An antibody Fv against a bacterial lipoyl-binding domain

The starting design was a 230-residue antibody Fv that sat across acidic loops and neighbouring strands of a bacterial lipoyl-binding domain-containing protein. All structures and binding effects described here were computed, and none was measured.

Target: MKVVDLTIPDIGDADSIELIQWNFKEGETFAEGDEICDLVTDKATFSLEAPSAGVIQKILIPAKSKVEIGQKAAILEIQEDA

Starting design: VH: EVKLVESGGGLVKPGGSLKLSCAASGFSISKYFMSWVRQTPEKRLEWVATIVSSEGKTYSLDSVKGRFTFFRDNARNTLYLQMSSLRSEDTAMYFCSRMGRQLSLDYWGQGTLVTVSS VL: DVLMTQTPLSLPVGLGDQASISCRSSQSLVRSNGINRLEWYLQKPGQSPKLLIYKASDRFSGVPDRFSGSGSGTDFTLKISRVEAEDLGVYYCFQTYQTPYTFGGGTKLEIK

Structure prediction before any mutation:
């Protein structure tokens, strides 16, 4: 297991980004590919997917918050590659 | 080759204690969720616990909370289950398993039998 | 807690026949991305359970293509297109949508 930051990705030419909702609570487990949270921009809606099986250790940004590229949204503990 | 080998099962009286081991080879247990699953004499499968963090955070059945302690020794690549205050309903074959990235139980040991009887 | 109900409890078949096993959950197992957290395991006599199917329909490595999983939400089916002697044993469905994770009661596949 390793501890990683869930960060807001570089999404191109969007003017603003909002974190709409969390699909998992702190301490709740997720599988690889699960949609951990949903984002919206002036261009599109998309989700941050889990990179592996893991757990949310801490949510750093509440739902319905404006966010910036590179901002830490959560701390995850995830399974490592084999 | 991924391999899991449970040990430490036996016959114990109600109220007793027992420590189970799960020796892993072919992978590092520190990198995966590890689970205990038990099978009753009636052949029902029951998930018991998953150890989800390097710091020992564990999800488990409510019925075993306070009685079962789950931990790992990464240096020995071994998972442990310390059972106490054992009851007849804890009688089962105890398996350890590795959870994959999709939370599936990808690999299982052969099991170790725990019998709780007067 | 999520209750998992399997039917039938026992399924006698002839070798080469198709077998169909049902699993029903007390609540939906589908995630927002359409993935169902439903799995199928086979326990052959004297052996530990082995993973067959995950995400309701994906075969685990080494599982023959005569095994297929289907369904979504609360109703799931495992089919075996041509039963072989090595397929005999007890089949269990399993959910990892939420803790406590839970198994179905099992379906014993046996020769009639």
């Amino acid at each position: 297991m390793k501890v990683v930051d869930l960060t807001i990705p570089d999404i191109g030419d969007a003017d603003s980004i909002e974190l709409i909702q969390w699909n998992f609570k702190e301490g709740e487990t997720f599988a690889e590919g699960d949609e951990i949270c949903d984002l919206v921009t002036d261009k599109a809606t998309f989700s941050l997917e889990a990179p592996s099986a893991g757990v949310i250790q801490k949510i750093l940004i509440p739902a319905k918050s404006k966010v910036e590229i590179g901002q830490k949204a959560a701390i995850l503990e995830i399974q490592e590659d084999a | 080759e991924v391999k899991l080998v449970e040990s430490g099962g036996g016959l114990v009286k109600p109220g007793g204690s027992l420590k189970l081991s799960c020796a892993a080879s072919g992978f590092s247990i520190s990198k995966y969720f590890m689970s205990w699953v038990r099978q009753t004499p009636e052949k029902r499968l029951e998930w018991v616990a998953t150890i989800v963090s390097s710091e020992g955070k564990t999800y488990s059945l409510d019925s075993v909370k306070g009685r079962f302690t789950f931990f790992r020794d990464n240096a020995r690549n071994t998972l442990y289950l310390q059972m106490s205050s054992l009851r007849s309903e804890d009688t089962a074959m105890y398996f350890c398993s590795r959870m994959g990235r999709q939370l599936s139980l990808d690999y299982w040991g052969q099991g170790t039998l725990v019998t709780v009887s007067s | 807690d999520v209750l998992m109900t399997q039917t039938p409890l026992s399924l006698p078949v002839g070798l080469g026949d198709q077998a169909s096993i049902s699993c029903r959950s007390s609540q939906s197992l589908v995630r927002s991305n359409g993935i169902n957290r439903l799995e199928w395991y086979l326990q052959k006599p004297g052996q530990s359970p082995k993973l067959l199917i995950y995400k309701a329909s994906d075969r685990f490595s080494g599982v023959p293509d005569r095994f297929s999983g289907s369904g979504s939400g609360t109703d799931f089916t495992l089919k075996i297109s041509r039963v072989e002697a090595e397929d005999l044993g007890v089949y269990y469905c399993f959910q990892t949508y939420q803790t406590p994770y839970t198994f179905g009661g099992g379906t014993k596949l046996e020769i009639k």

HC and LC mark the binder's heavy and light chains, each numbered sequentially rather than by an antibody scheme. HC F33 lay against target M1, T29, A53 and G54, and HC L103 against target F30 and A31. HC R101 formed salt bridges with target E32 and D81, while LC R31 and LC R37 both paired with target D34. Each variant was built on the best design so far, called the parent sequence.

The HC K57L + HC Q102G variant was predicted to bind far less tightly than the parent sequence. In CDR-H3, glutamine had hydrogen-bonded to the backbone of target E32, which glycine merely grazed. HC position 57 stayed peripheral with either residue. New backbone bonds appeared elsewhere, but the lost bond and a more flexible loop may have outweighed them.

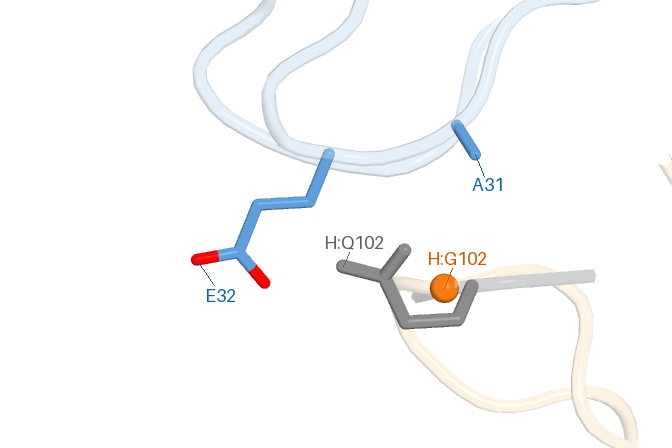
HC Q102G beside target A31 and E32, with the old side chain gray, the new one orange and target residues blue. Here and below, any dashes link polar atoms that lie close in one sampled model; only those that persist from model to model count as bonds in the text.

Benchmarked against the parent sequence, HC K31Q + LC N33E ranked lower for predicted binding. The CDR-H1 glutamine still rested on target E80 but lost the backbone hydrogen bond to it. In CDR-L1, asparagine had bonded to the backbone of target G33 and leaned on target E35. Glutamate kept neither contact, plausibly because this acidic patch repelled it.

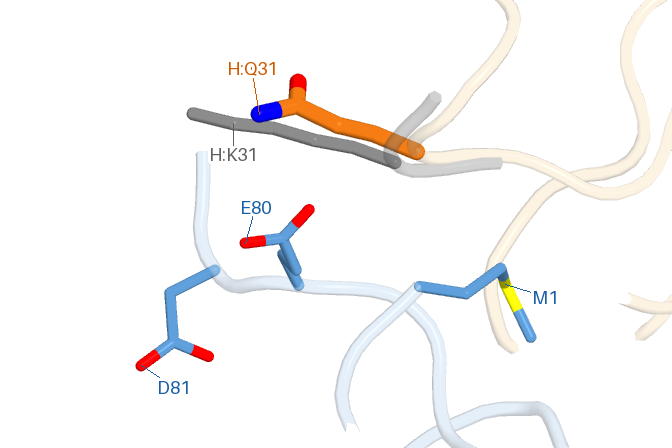
HC K31Q with target M1, E80 and D81.

HC Y32N + HC G100A rendered the binder less potent in the prediction. Asparagine replaced the tyrosine's packing on target Q79 with a hydrogen bond, while alanine, like glycine, hardly met the target. Nearby in CDR-H3, HC R101 lost its salt bridge to target E32 and HC L103 left target F30, suggesting that the loop had shifted.

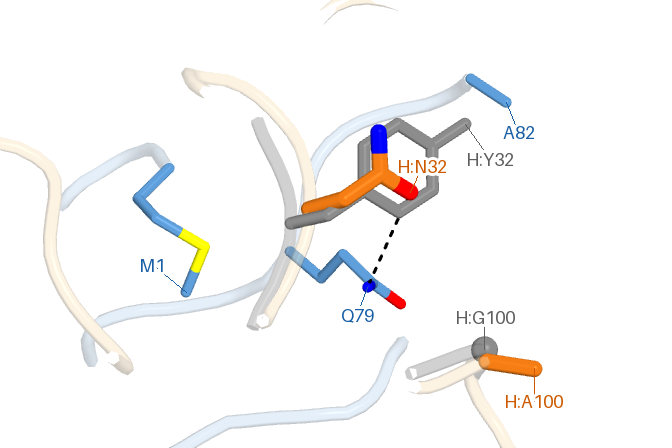
HC Y32N + HC G100A with target M1, Q79 and A82.

The LC R31P + LC S32T variant was expected to bind less tightly than the parent sequence. Proline gave up both the arginine's salt bridge to target D34 and its packing on target F24. Threonine, despite its hydroxyl, did not reproduce the serine's hydrogen bond to target E35. Either loss could have loosened CDR-L1.

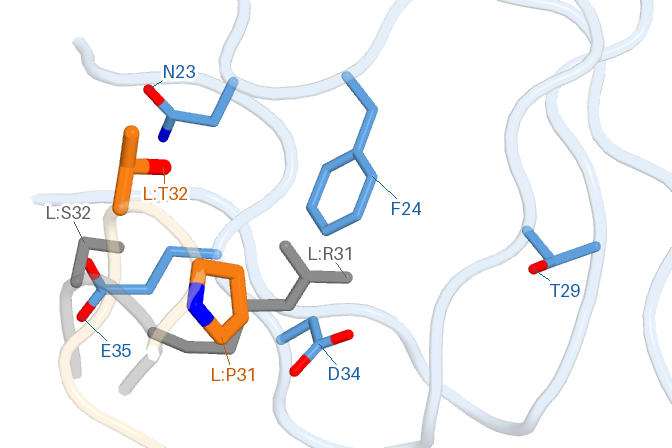
LC R31P + LC S32T with target N23, F24, D34 and E35.

Compared with the parent sequence, LC R31V + LC N33S ranked far lower for computed binding. Serine preserved the asparagine's contacts with target G33 and E35. The short, uncharged valine only brushed target D34 and no longer reached target F24, making the missing arginine the likelier cause, although HC L103 also slipped off target F30.

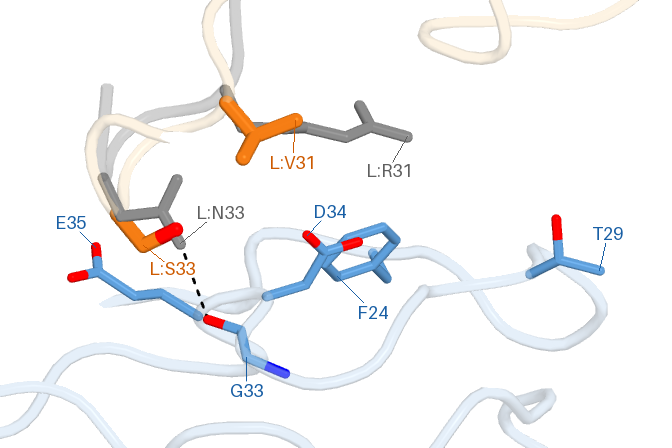
LC R31V + LC N33S with target F24, G33, D34 and E35.

HC F33L + HC R101K left the binder's predicted potency about the same. Leucine kept the packing on target M1 and A53, though not on T29 or G54, and gained a backbone bond to target Q79. Lysine retained the contacts with target E32 but dropped the bridge to target D81. HC S54 lost its bonds to target E77 as other contacts formed, so gains and losses may have cancelled. The parent sequence was retained.

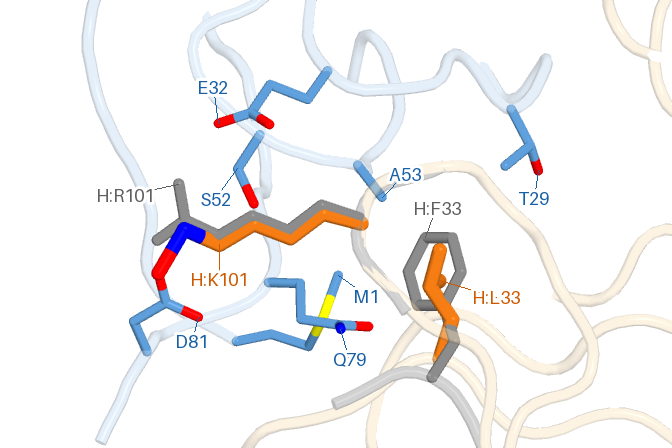
HC F33L + HC R101K with target M1, T29, E32, A53, Q79 and D81.

The HC L103F + LC Y101T variant was predicted to bind far less tightly than the parent sequence. It replaced the leucine lying on target F30 and A31 and the CDR-L3 tyrosine bonded to target T29. The complex could not be modelled reliably, so there were no new contacts to explain the result.

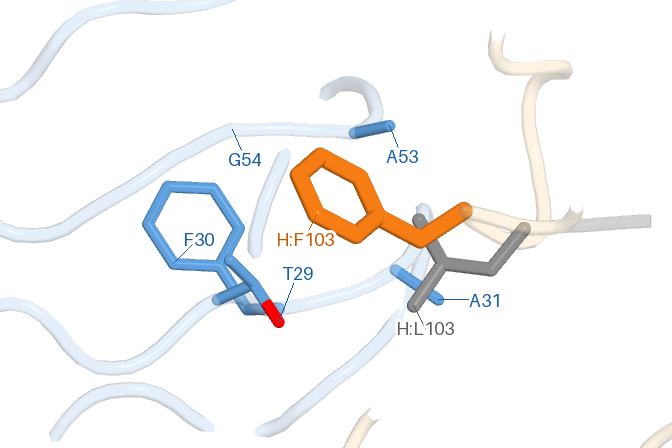
HC L103F with target T29, F30 and A31.

Set against the parent sequence, LC S32H + LC Y101D ranked lower for predicted binding. Histidine settled on target N23 in place of the serine's bond to target E35. Aspartate, much shorter than tyrosine, lost the bond to target T29, and HC Y32 came away from target Q79. The new packing apparently did not cover these losses.

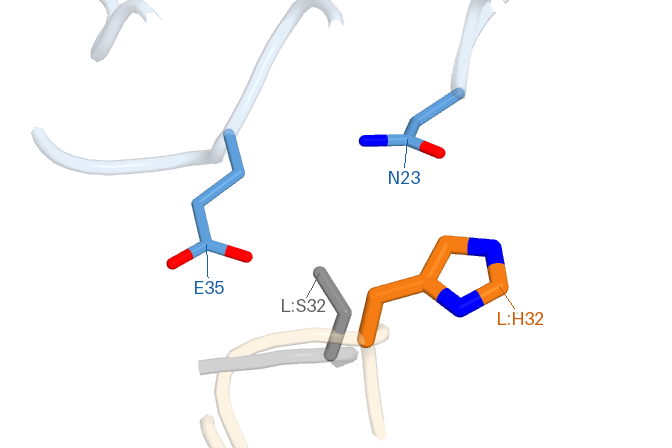
LC S32H with target N23 and E35.

HC G100S + LC R37Q made the modelled binder less potent. The serine's backbone bonded to target Q79, but neutral glutamine could not sustain the arginine's salt bridge to target D34. HC Q102, HC L103 and LC R31 also lost contacts with target E32, F30 and F24, respectively, so the cost may have been spread across the site.

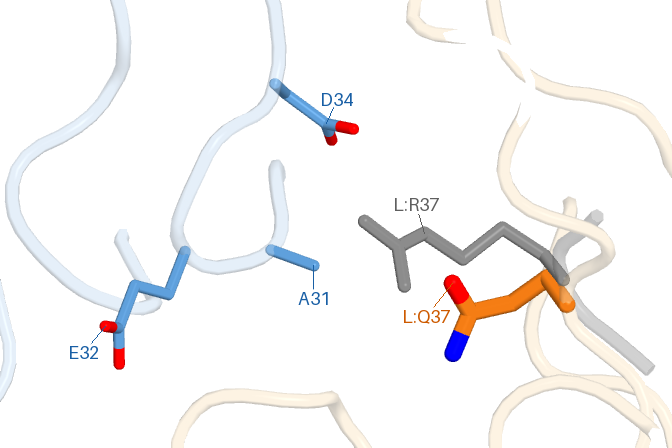
LC R37Q with target A31, E32 and D34.

The HC Y32L + LC T99Q variant was expected to bind more tightly than the parent sequence. Leucine preserved the CDR-H1 packing on target Q79 with a smaller, nonpolar side chain. In CDR-L3, where threonine had made no lasting contact, the longer glutamine hydrogen-bonded to target T29. HC R101 also gained a bond to target S52, and HC Y59 closed against target G27. Neither mutation was tested separately, and both were carried into the new parent sequence.

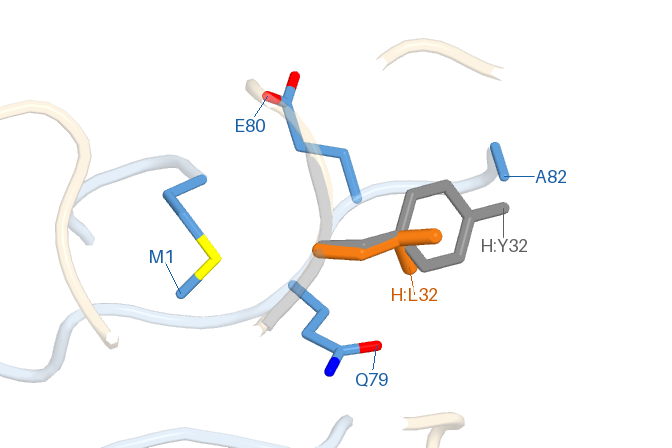
HC Y32L with target M1, Q79, E80 and A82.

Benchmarked against this new parent sequence, LC S32G + LC R37G ranked lower for computed binding. Removing the side chains erased the serine's hydrogen bond to target E35 and the arginine's salt bridge to target D34. The glycines probably also left CDR-L1 more mobile.

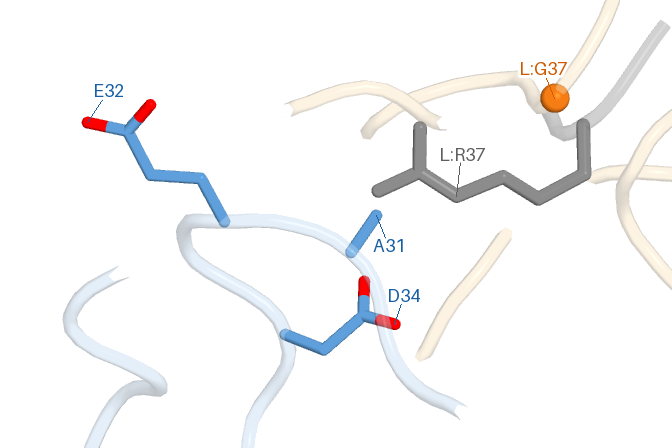
LC R37G with target A31, E32 and D34.

HC M99L + HC R101Y lowered the binder's predicted potency. Leucine kept the methionine's backbone bond to target Q79. Tyrosine kept the backbone bond to target E32 and engaged target Q79, E80 and A82, but gave up the arginine's salt bridges and its bond to target S52. Since lysine had been tolerated here in an earlier pair, positive charge seemed to matter.

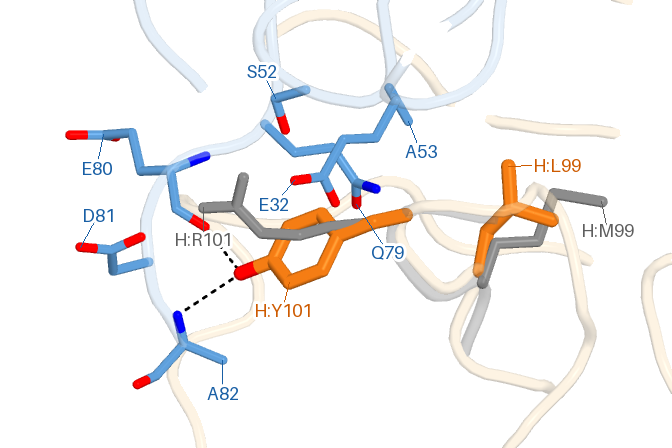
HC M99L + HC R101Y with target E32, S52 and Q79 to A82.

The HC L103Y + LC N33S variant was predicted to bind far less tightly than the parent sequence. Tyrosine bonded to target T29 but abandoned target F30, and HC F33 lost its packing on target T29 and A53. Serine this time failed to hold target G33 and E35. As with phenylalanine, a ring may have been too bulky at HC position 103, but LC N33S had also appeared in another large drop, so the causes could not be separated.

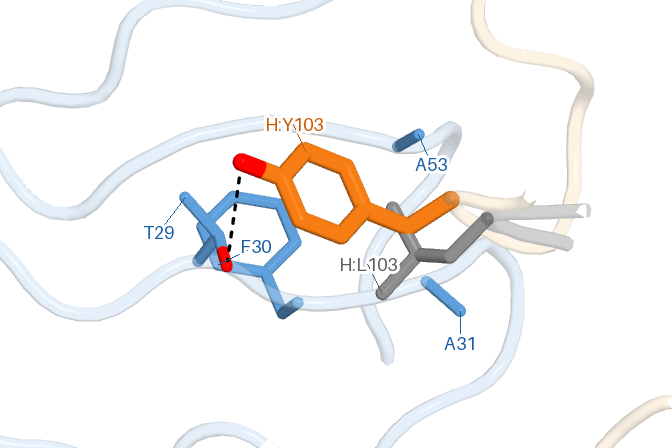
HC L103Y with target T29, F30, A31 and A53.

Relative to the parent sequence, HC Y59R + LC I35T ranked higher for predicted binding. In CDR-H2, arginine kept the tyrosine's hydrogen bond to the backbone of target G27 but shed its packing on target G27 and V55. Threonine just reached target D34, where isoleucine had made no stable contact, and LC R37 lost its salt bridge. These contacts did not explain the gain, though extra positive charge may have suited the acidic target. Both mutations joined the parent sequence.

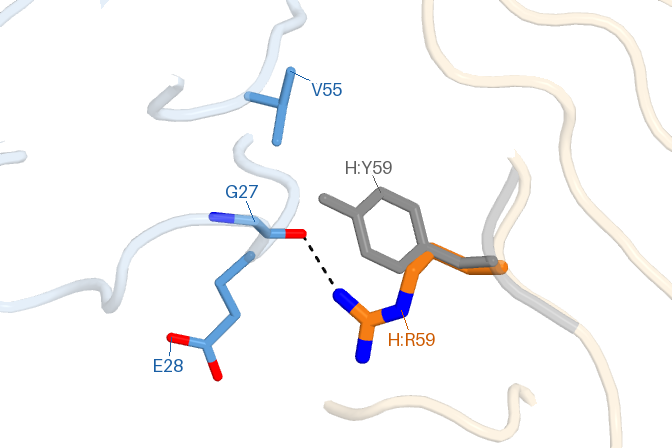
HC Y59R with target G27, E28 and V55.

HC Q102D + LC N33R rendered the binder far less potent in the prediction. Aspartate replaced the glutamine's hydrogen bond to the backbone of target E32 with a negative charge close to that glutamate. Arginine lost the asparagine's bond to target G33 but formed a salt bridge with target E49, and LC R37 regained target D34. Repulsion at target E32 plausibly outweighed those gains.

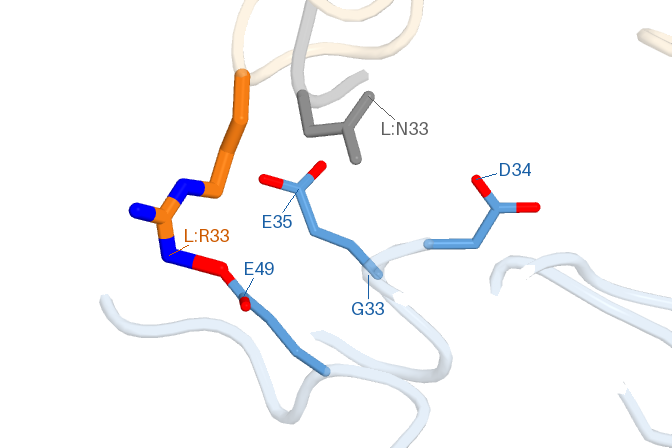
LC N33R with target G33, D34, E35 and E49.

The best design overall carried HC Y32L + HC Y59R + LC I35T + LC T99Q and ranked far above the start for predicted binding.

Final design: VH: EVKLVESGGGLVKPGGSLKLSCAASGFSISKLFMSWVRQTPEKRLEWVATIVSSEGKTRSLDSVKGRFTFFRDNARNTLYLQMSSLRSEDTAMYFCSRMGRQLSLDYWGQGTLVTVSS VL: DVLMTQTPLSLPVGLGDQASISCRSSQSLVRSNGTNRLEWYLQKPGQSPKLLIYKASDRFSGVPDRFSGSGSGTDFTLKISRVEAEDLGVYYCFQTYQQPYTFGGGTKLEIK

Its confidently modelled interface kept most of the original anchors, with HC L32 resting on target Q79 and A82. The hydrogen bonds from LC Q99 and LC Y101 to target T29 were absent from this model, leaving their importance uncertain.

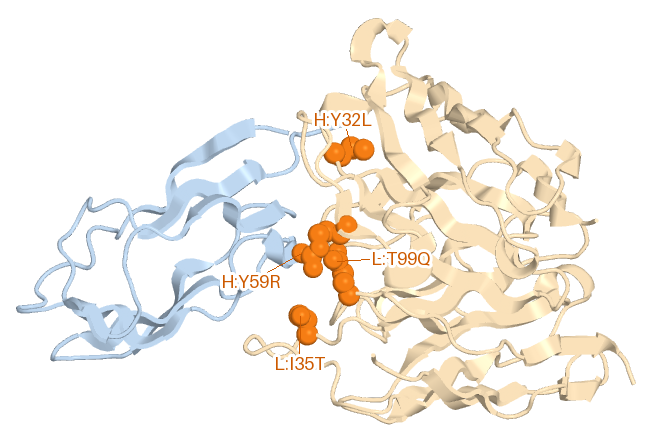
The final complex, with the target pale blue, the binder pale orange and side chains that differ from the start as orange spheres.

Overall, the predictions favored nonpolar packing flanked by positive charges and hydrogen-bond donors, though paired mutations made each position's role an inference. The packing came from leucine at HC 103 on target F30 and A31, phenylalanine or perhaps leucine at HC 33, and leucine at HC 32. The acidic loops were best met by arginine at LC 31 for target D34 and arginine or lysine at HC 101 for target E32, supported by the neutral donors HC Q102, LC S32 and LC N33. HC R59, LC T35 and LC Q99 belonged to the favored pairs, and LC R37 was best left in place. The predictions disfavored acidic residues facing target E32 to E35, aromatic rings at HC 103, and removal of the side chains with which CDR-L1 and CDR-H3 reached the target.